Mutating a minibinder against an ACT domain-containing protein

The starting design is a 92-residue minibinder that lays two strands and two helices against an ACT domain-containing protein from Actinomycetes. All structures and binding outcomes here are predictions from modeled complexes, not measurements.

Target: MNIFSVELKNQPGELAHFGEVLGQRGVNMELAGVTTGEHGTILFNASDEAAARTALEGAGIEFTERPALQVKCLDQAGEAGRIGRALANANVNIEGLLSVSICQGEVVFAVTVDKLEEARTALGEQVVG

Starting design: GSARVRFILAAKLGGSDEENLDLSASAASDISRINDLAEAGATVKEIKKAVKDAKKRVKDSGVKDKKFVDSVLNQLDDLLEFLKLYIKKRDS

Co-folded model of the target and the binder:
């Protein structure tokens, strides 16, 4: 699973415009969740990564991709916080979080980080993908 | 071809603080569930209610980092606006 990262500039609410641009190029934006910090970073997953790349490139939109870690923990309060402590102790920052599945008292998150291999080492056997 | 995209909760402002990450995990799960509702044919009214309920959980979380709490609330508002666009296209 690769997570795309795109920076929007200059205007609050540019996410709707971004979705229209991709839609004109055959990529329908079905869902959204974005921080609009100072520039508005968009993090997203696409069901067809090749189509997403083609649309972004055709629109002249700069983007990066990075693999997400799939991390398993108990479906209990505080369990994600322990993942955060492990990553903080390894000087790894979390950039994005997606809940992938919940099954039999366990949850799997897709997590993007600034230091992938350090995160993999810090989380050890909790990394399931 | 056509591709479905899912936006992901941006958690960067919360860093690796445990309280903030617990909020992020709860919100990410709510966002995934709301996305699934929209894909399953939920109406705008149903999505508005689900987003309202998710925002209440964030507000009631007791998390002390107010900038991060506001970031999560704003992301939930953005989710609603994008899902309105999705639903309009789905139903057209």
């Amino acid at each position: 699973m690769n997570i795309f990262s795109v920076e929007l500039k200059n205007q609050p609410g540019e996410l709707a415009h971004f979705g229209e641009v991709l839609g004109q190029r055959g990529v329908n934006m079905e869902l959204a969740g974005v921080t609009t910090g100072e520039h508005g970073t968009i993090l997203f997953n696409a069901s067809d990564e090749a189509a997403a790349r083609t649309a972004l490139e055709g629109a002249g939109i700069e983007f990066t991709e990075r693999p997400a870690l799939q991390v398993k923990c108990l479906d209990q309060a505080g369990e994600a916080g322990r993942i955060g402590r492990a990553l903080a102790n390894a000087n790894v920052n979390i950039e994005g979080l997606l809940s992938v599945s919940i099954c039999q008292g366990e949850v799997v998150f897709a997590v993007t980080v600034d230091k992938l291999e350090e995160a993999r080492t810090a989380l050890g056997e909790q990394v399931v993908g | 071809g056509s591709a479905r995209v899912r936006f992901i909760l941006a958690a960067k402002l919360g860093g690796s603080d445990e309280e903030n990450l617990d909020l992020s995990a709860s919100a990410a799960s709510d966002i995934s569930r709301i996305n699934d509702l929209a894909e399953a044919g939920a109406t705008v009214k149903e999505i508005k209610k689900a987003v309202k309920d998710a925002k209440k959980r964030v507000k009631d979380s007791g998390v002390k980092d107010k900038k991060f709490v506001d970031s999560v609330l704003n992301q939930l508002d953005d989710l609603l606006e994008f899902l309105k666009l999705y639903i309009k296209k789905r139903d057209s």

The binder's strands pair with the target's through backbone hydrogen bonds. On binder helix 1, L21 rests against target A80 and I94, and E18 forms a salt bridge with target R85. Binder helix 3 covers the area around target L15. Mutations always name binder residues, and each candidate is built on and compared with the working design, the best so far.

Q: Might S24F be expected to bind more poorly?

A: No, it is predicted to bind far better, and it becomes the working design. Serine on helix 1 only grazes target L97, whereas phenylalanine lies against target L97, L98, S99 and F109, probably burying this largely hydrophobic patch. The pose also shifts, giving the binder's strands different backbone partners.

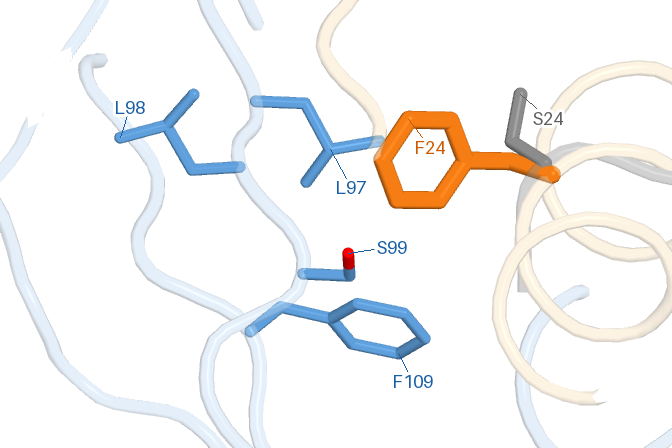
S24F, with the old side chain gray, the new one orange, and target L97, L98, S99 and F109 blue. The close-ups each come from a single predicted structure, whose polar contacts are dashed; a bond that most other predictions lack is treated as absent in the text.

Q: Would dropping S29Q/Q75F mean missing a better binder?

A: No, predicted binding declines sharply. Glutamine on helix 1 adds a hydrogen bond to target D75, and phenylalanine on helix 3 merely keeps the contact with target G33. Binder A3 loses target G23 and V27, and binder V5 loses target M29, which may outweigh the gain.

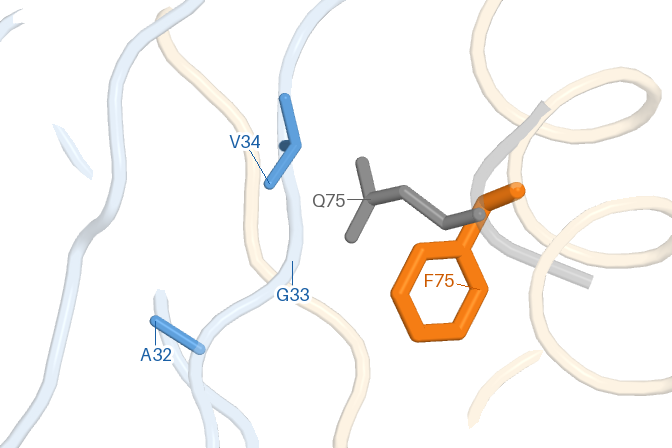
Q75F beside target A32, G33 and V34.

Q: Does binding get worse or better with L9F/K89A?

A: Far worse, by prediction. Strand position 9 keeps its backbone bonding to target S99 and gains nothing evident from the ring. Alanine on helix 3 removes the salt bridge to target E20, a plausible cost, though neither mutation is tested alone.

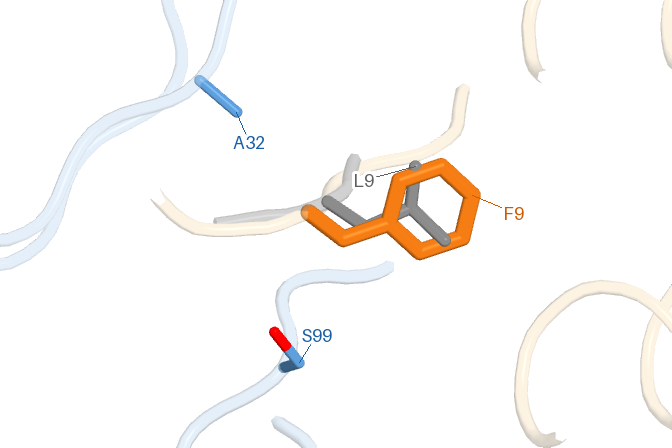
L9F near target A32 and S99.

Q: Does A11W/S29W change the binder's hold?

A: Yes, the modeled hold is much weaker. Binder W29 reaches target D75, I102 and E106, while W11 keeps the strand's backbone bond to target L97. Binder A25 loses target F109 and binder K89 loses its salt bridge, suggesting that the bulky rings disturb the fit elsewhere.

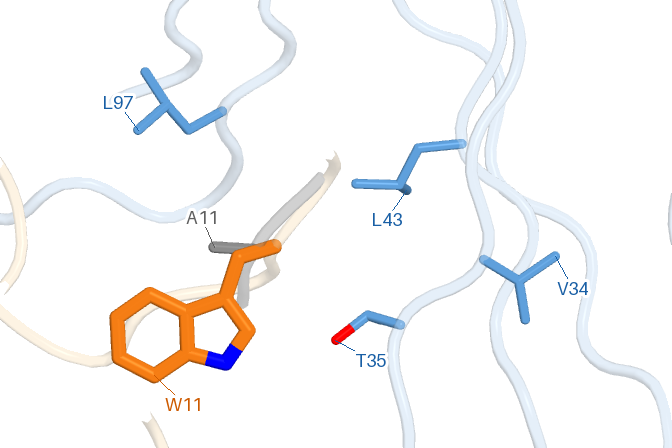
A11W with target V34, T35, L43 and L97.

Q: What does A11L/L13I do to affinity?

A: It lowers predicted affinity. Position 11 again keeps its backbone bond. Binder L13 sits against target I94 and pairs with the backbone of target E95, but isoleucine scarcely reaches either, perhaps because it branches closer to the backbone.

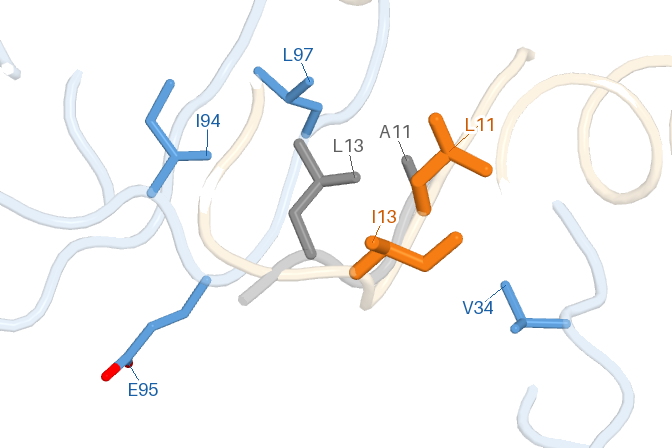
A11L/L13I with target V34, I94, E95 and L97.

Q: Should I worry about binding with A10V/F24Y?

A: Yes, it is predicted to worsen greatly. Valine extends the strand's contact from target L43 to G33, V34, T35 and L98. Tyrosine keeps the ring's contacts and adds a hydrogen bond to the backbone of target S99. Yet binder A3 leaves its site, so the added bulk may displace the strands.

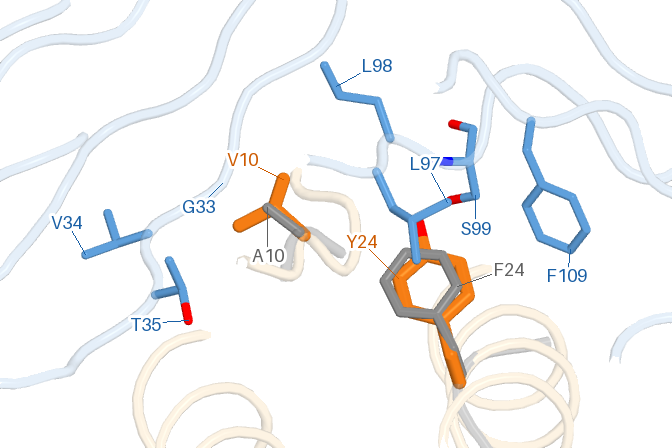
A10V/F24Y among target G33, V34, T35, L97, L98, S99 and F109.

Q: Might L13F/F24N bind more poorly?

A: Yes, poorer binding is expected. Binder F13 still meets target I94 but loses the backbone bond to target E95. The small, polar N24 only brushes the patch that phenylalanine covers, so both mutations plausibly contribute.

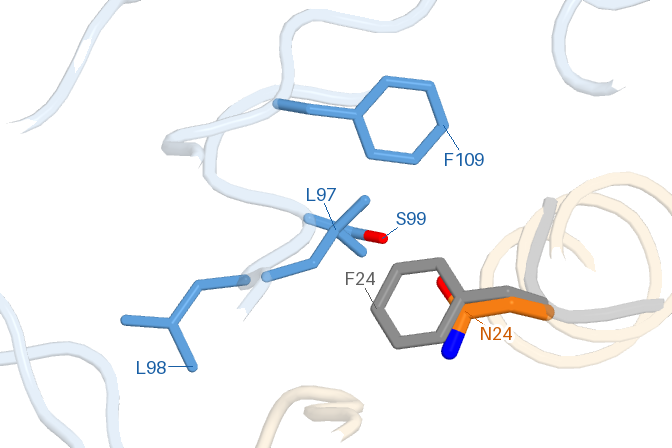
F24N facing target L97, L98, S99 and F109.

Q: Would skipping A11M/F24W mean overlooking a better binder?

A: No, it is predicted to fare far worse. The model finds no reliable placement for the binder, so its new contacts cannot be read. Tryptophan may be too large for the phenylalanine site, but methionine in the strand could also be responsible.

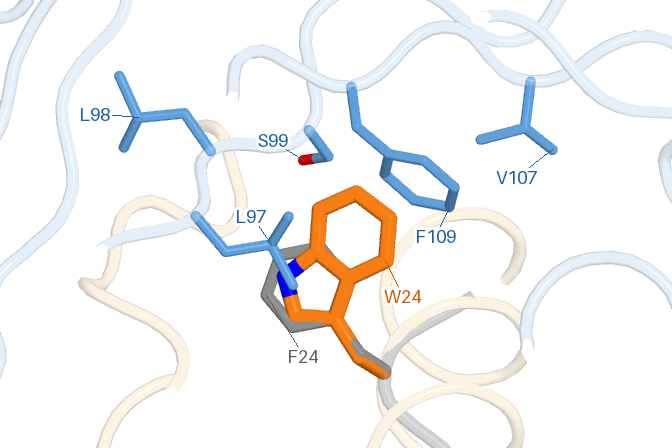
F24W laid onto the earlier design's pose, with target L97, L98, S99, V107 and F109.

Q: Is binding worse or better with E18K/D78I?

A: Worse, the model predicts. Lysine replaces the salt bridge to target R85 with a nearby positive charge, which likely repels it. Isoleucine on helix 3 makes closer contact with target L15, apparently without compensating.

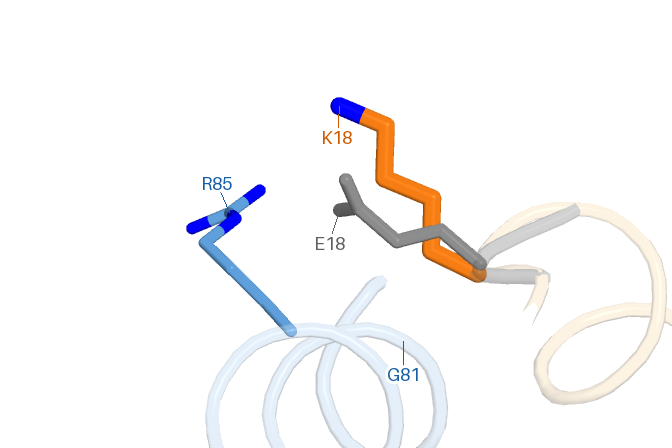
E18K beside target G81 and R85.

Q: Does L21M alter how well the binder holds on?

A: No, the predicted hold is about the same, and the working design keeps leucine. Flexible methionine retains target A80, I83 and I94 and also reaches target L97 and F109, but the added contacts bring no clear benefit.

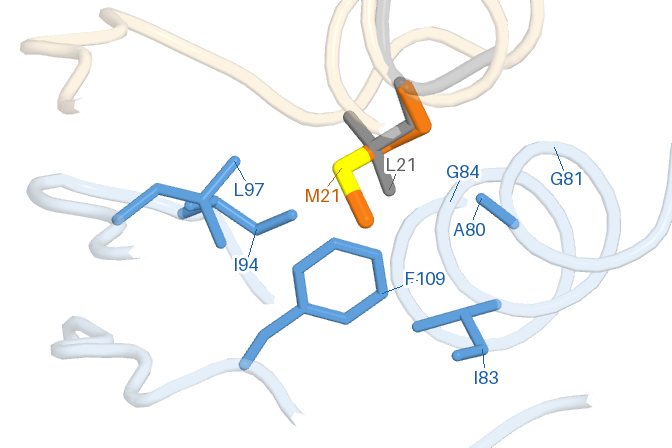
L21M among target A80, I83, I94, L97 and F109.

Q: How does V5D/S16E affect affinity?

A: Computed affinity falls. Binder V5 lies against target G19 and M29, while S16, in a loop, tucks against target G84, A88 and I94 and bonds to the backbone of target V92 and I94. Neither replacement keeps a stable contact, probably because burying a charge at these sites is costly.

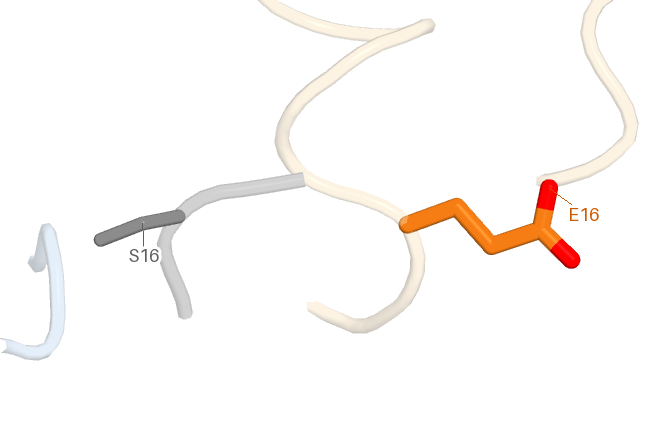
S16E, with the old binder laid onto the new pose and no target residue near enough to draw.

Q: Is R6L any cause for concern?

A: Yes, binding is predicted to be far worse, and the binder's placement becomes uncertain. Binder R6 pairs with target M29 and L31 through its backbone, which leucine could also do, so the contacts do not explain the result.

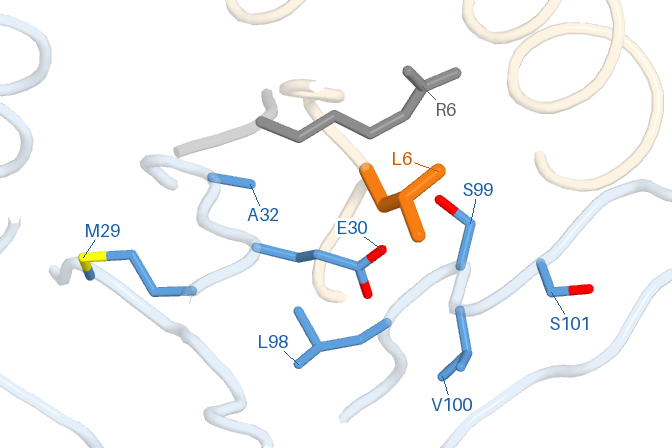
R6L laid onto the earlier design's pose, near target M29, E30, A32, L98 and S99.

Q: Might V5I/L21F be expected to bind less well?

A: Yes, weaker binding is expected. Isoleucine adds target G23 to its contacts, and phenylalanine adds target G84 and L97. However, binder S16 loses its hydrogen bond to target I94, possibly because the rigid ring crowds that corner.

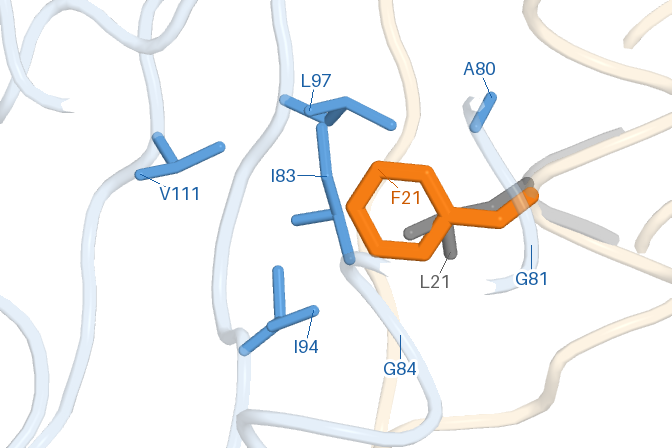
L21F among target A80, I83, G84, I94 and L97.

Q: Would leaving out G14N/L21M mean missing a better binder?

A: No, predicted binding is about the same, and neither mutation is kept. Loop position 14 only skims target N93 and I94 as either residue, and methionine again extends to target L97 and F109.

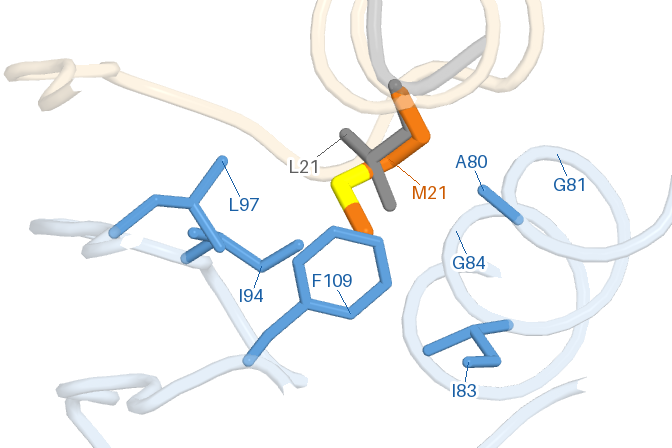
L21M with target A80, I83, I94, L97 and F109.

Q: Does I8V/D78Q make binding worse or better?

A: Better, by prediction, and both mutations enter the working design. Valine, between the binder's strands, keeps target E30, L31 and L98 and adds S99. Glutamine, like aspartate, makes only glancing contact near target L15 and G33. Binder L13 and L21 now reach target L97, hinting at closer seating, though neither mutation can be credited alone.

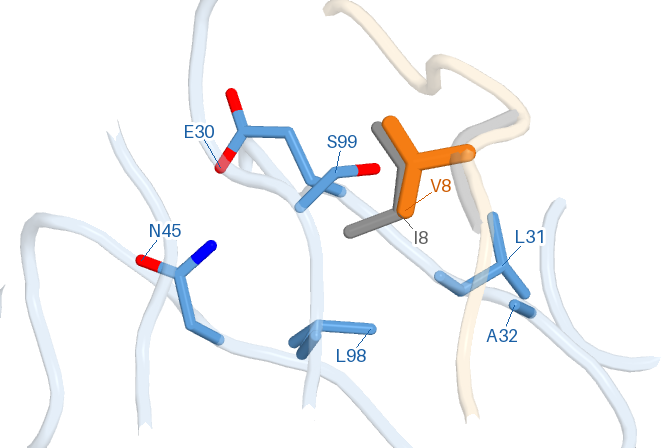
I8V beside target E30, L31, L98 and S99.

Q: Does V8A/L21M affect the hold on the target?

A: Yes, the modeled hold becomes firmer, and both mutations are carried forward. Alanine gives up target L98 and S99 but keeps target E30 and the backbone bond to target L31, while methionine adds target F109. Since L21M is neutral in earlier candidates, the gain may come from alanine or from the combination.

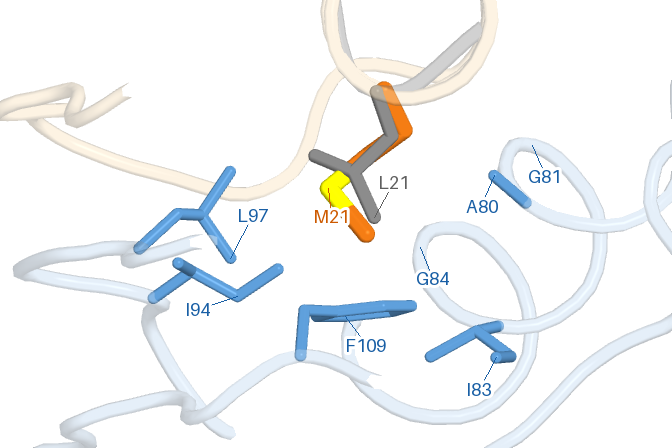
L21M surrounded by target A80, I83, I94, L97 and F109.

Q: What does S16D/S32D do to affinity?

A: Nothing meaningful; predicted affinity holds steady, and the working design stays. Binder D16 trades serine's contacts for a hydrogen bond to the backbone of target I94, so this short acidic residue stays engaged where glutamate does not. Position 32 on helix 1 touches target I102 either way.

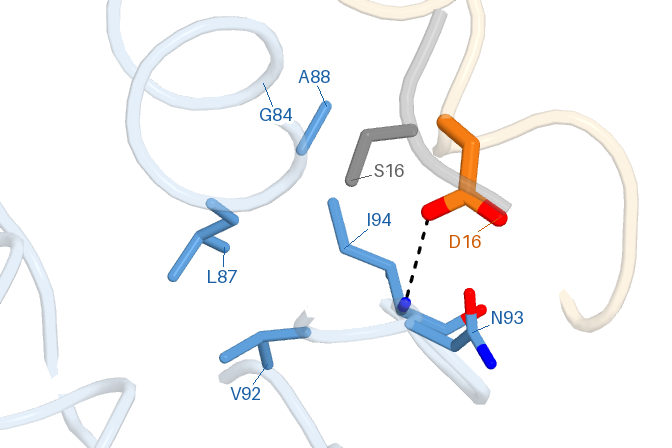
S16D near target G84, A88, V92 and I94.

The best design overall carries I8A/L21M/S24F/D78Q and is predicted to bind far better than the start, with a confidently modeled interface.

Final design: GSARVRFALAAKLGGSDEENMDLFASAASDISRINDLAEAGATVKEIKKAVKDAKKRVKDSGVKDKKFVDSVLNQLDQLLEFLKLYIKKRDS

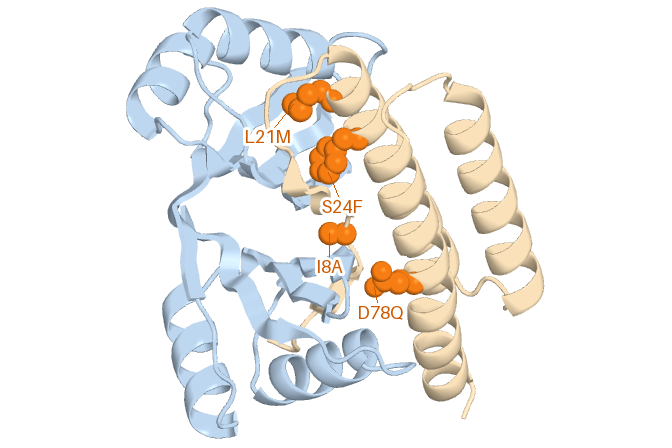
The final complex, with the target pale blue, the binder pale orange and side chains that differ from the start as orange spheres.

The predictions most clearly favor phenylalanine at binder position 24, covering target L97, L98, S99 and F109. Candidates with tyrosine, tryptophan or asparagine there fare worse, although each carries a second mutation. Binder position 21 suits leucine or methionine against target A80, I83 and I94.

They also favor intact backbone pairing from the binder's strands to target M29, L31, E95, L97 and S99. On the binder, that goes with small side chains at 8, 10 and 11, hydrophobic V5 and L13, a retained R6 and a short polar residue at 16. Binder E18 and K89 supply opposite charges for target R85 and E20, and binder Q78 bonds to the backbone of target G33 in the final model. The modeled results argue against bulkier strand residues, a charge at binder position 5 and the loss of either salt bridge, and against added contacts that come at the expense of existing ones.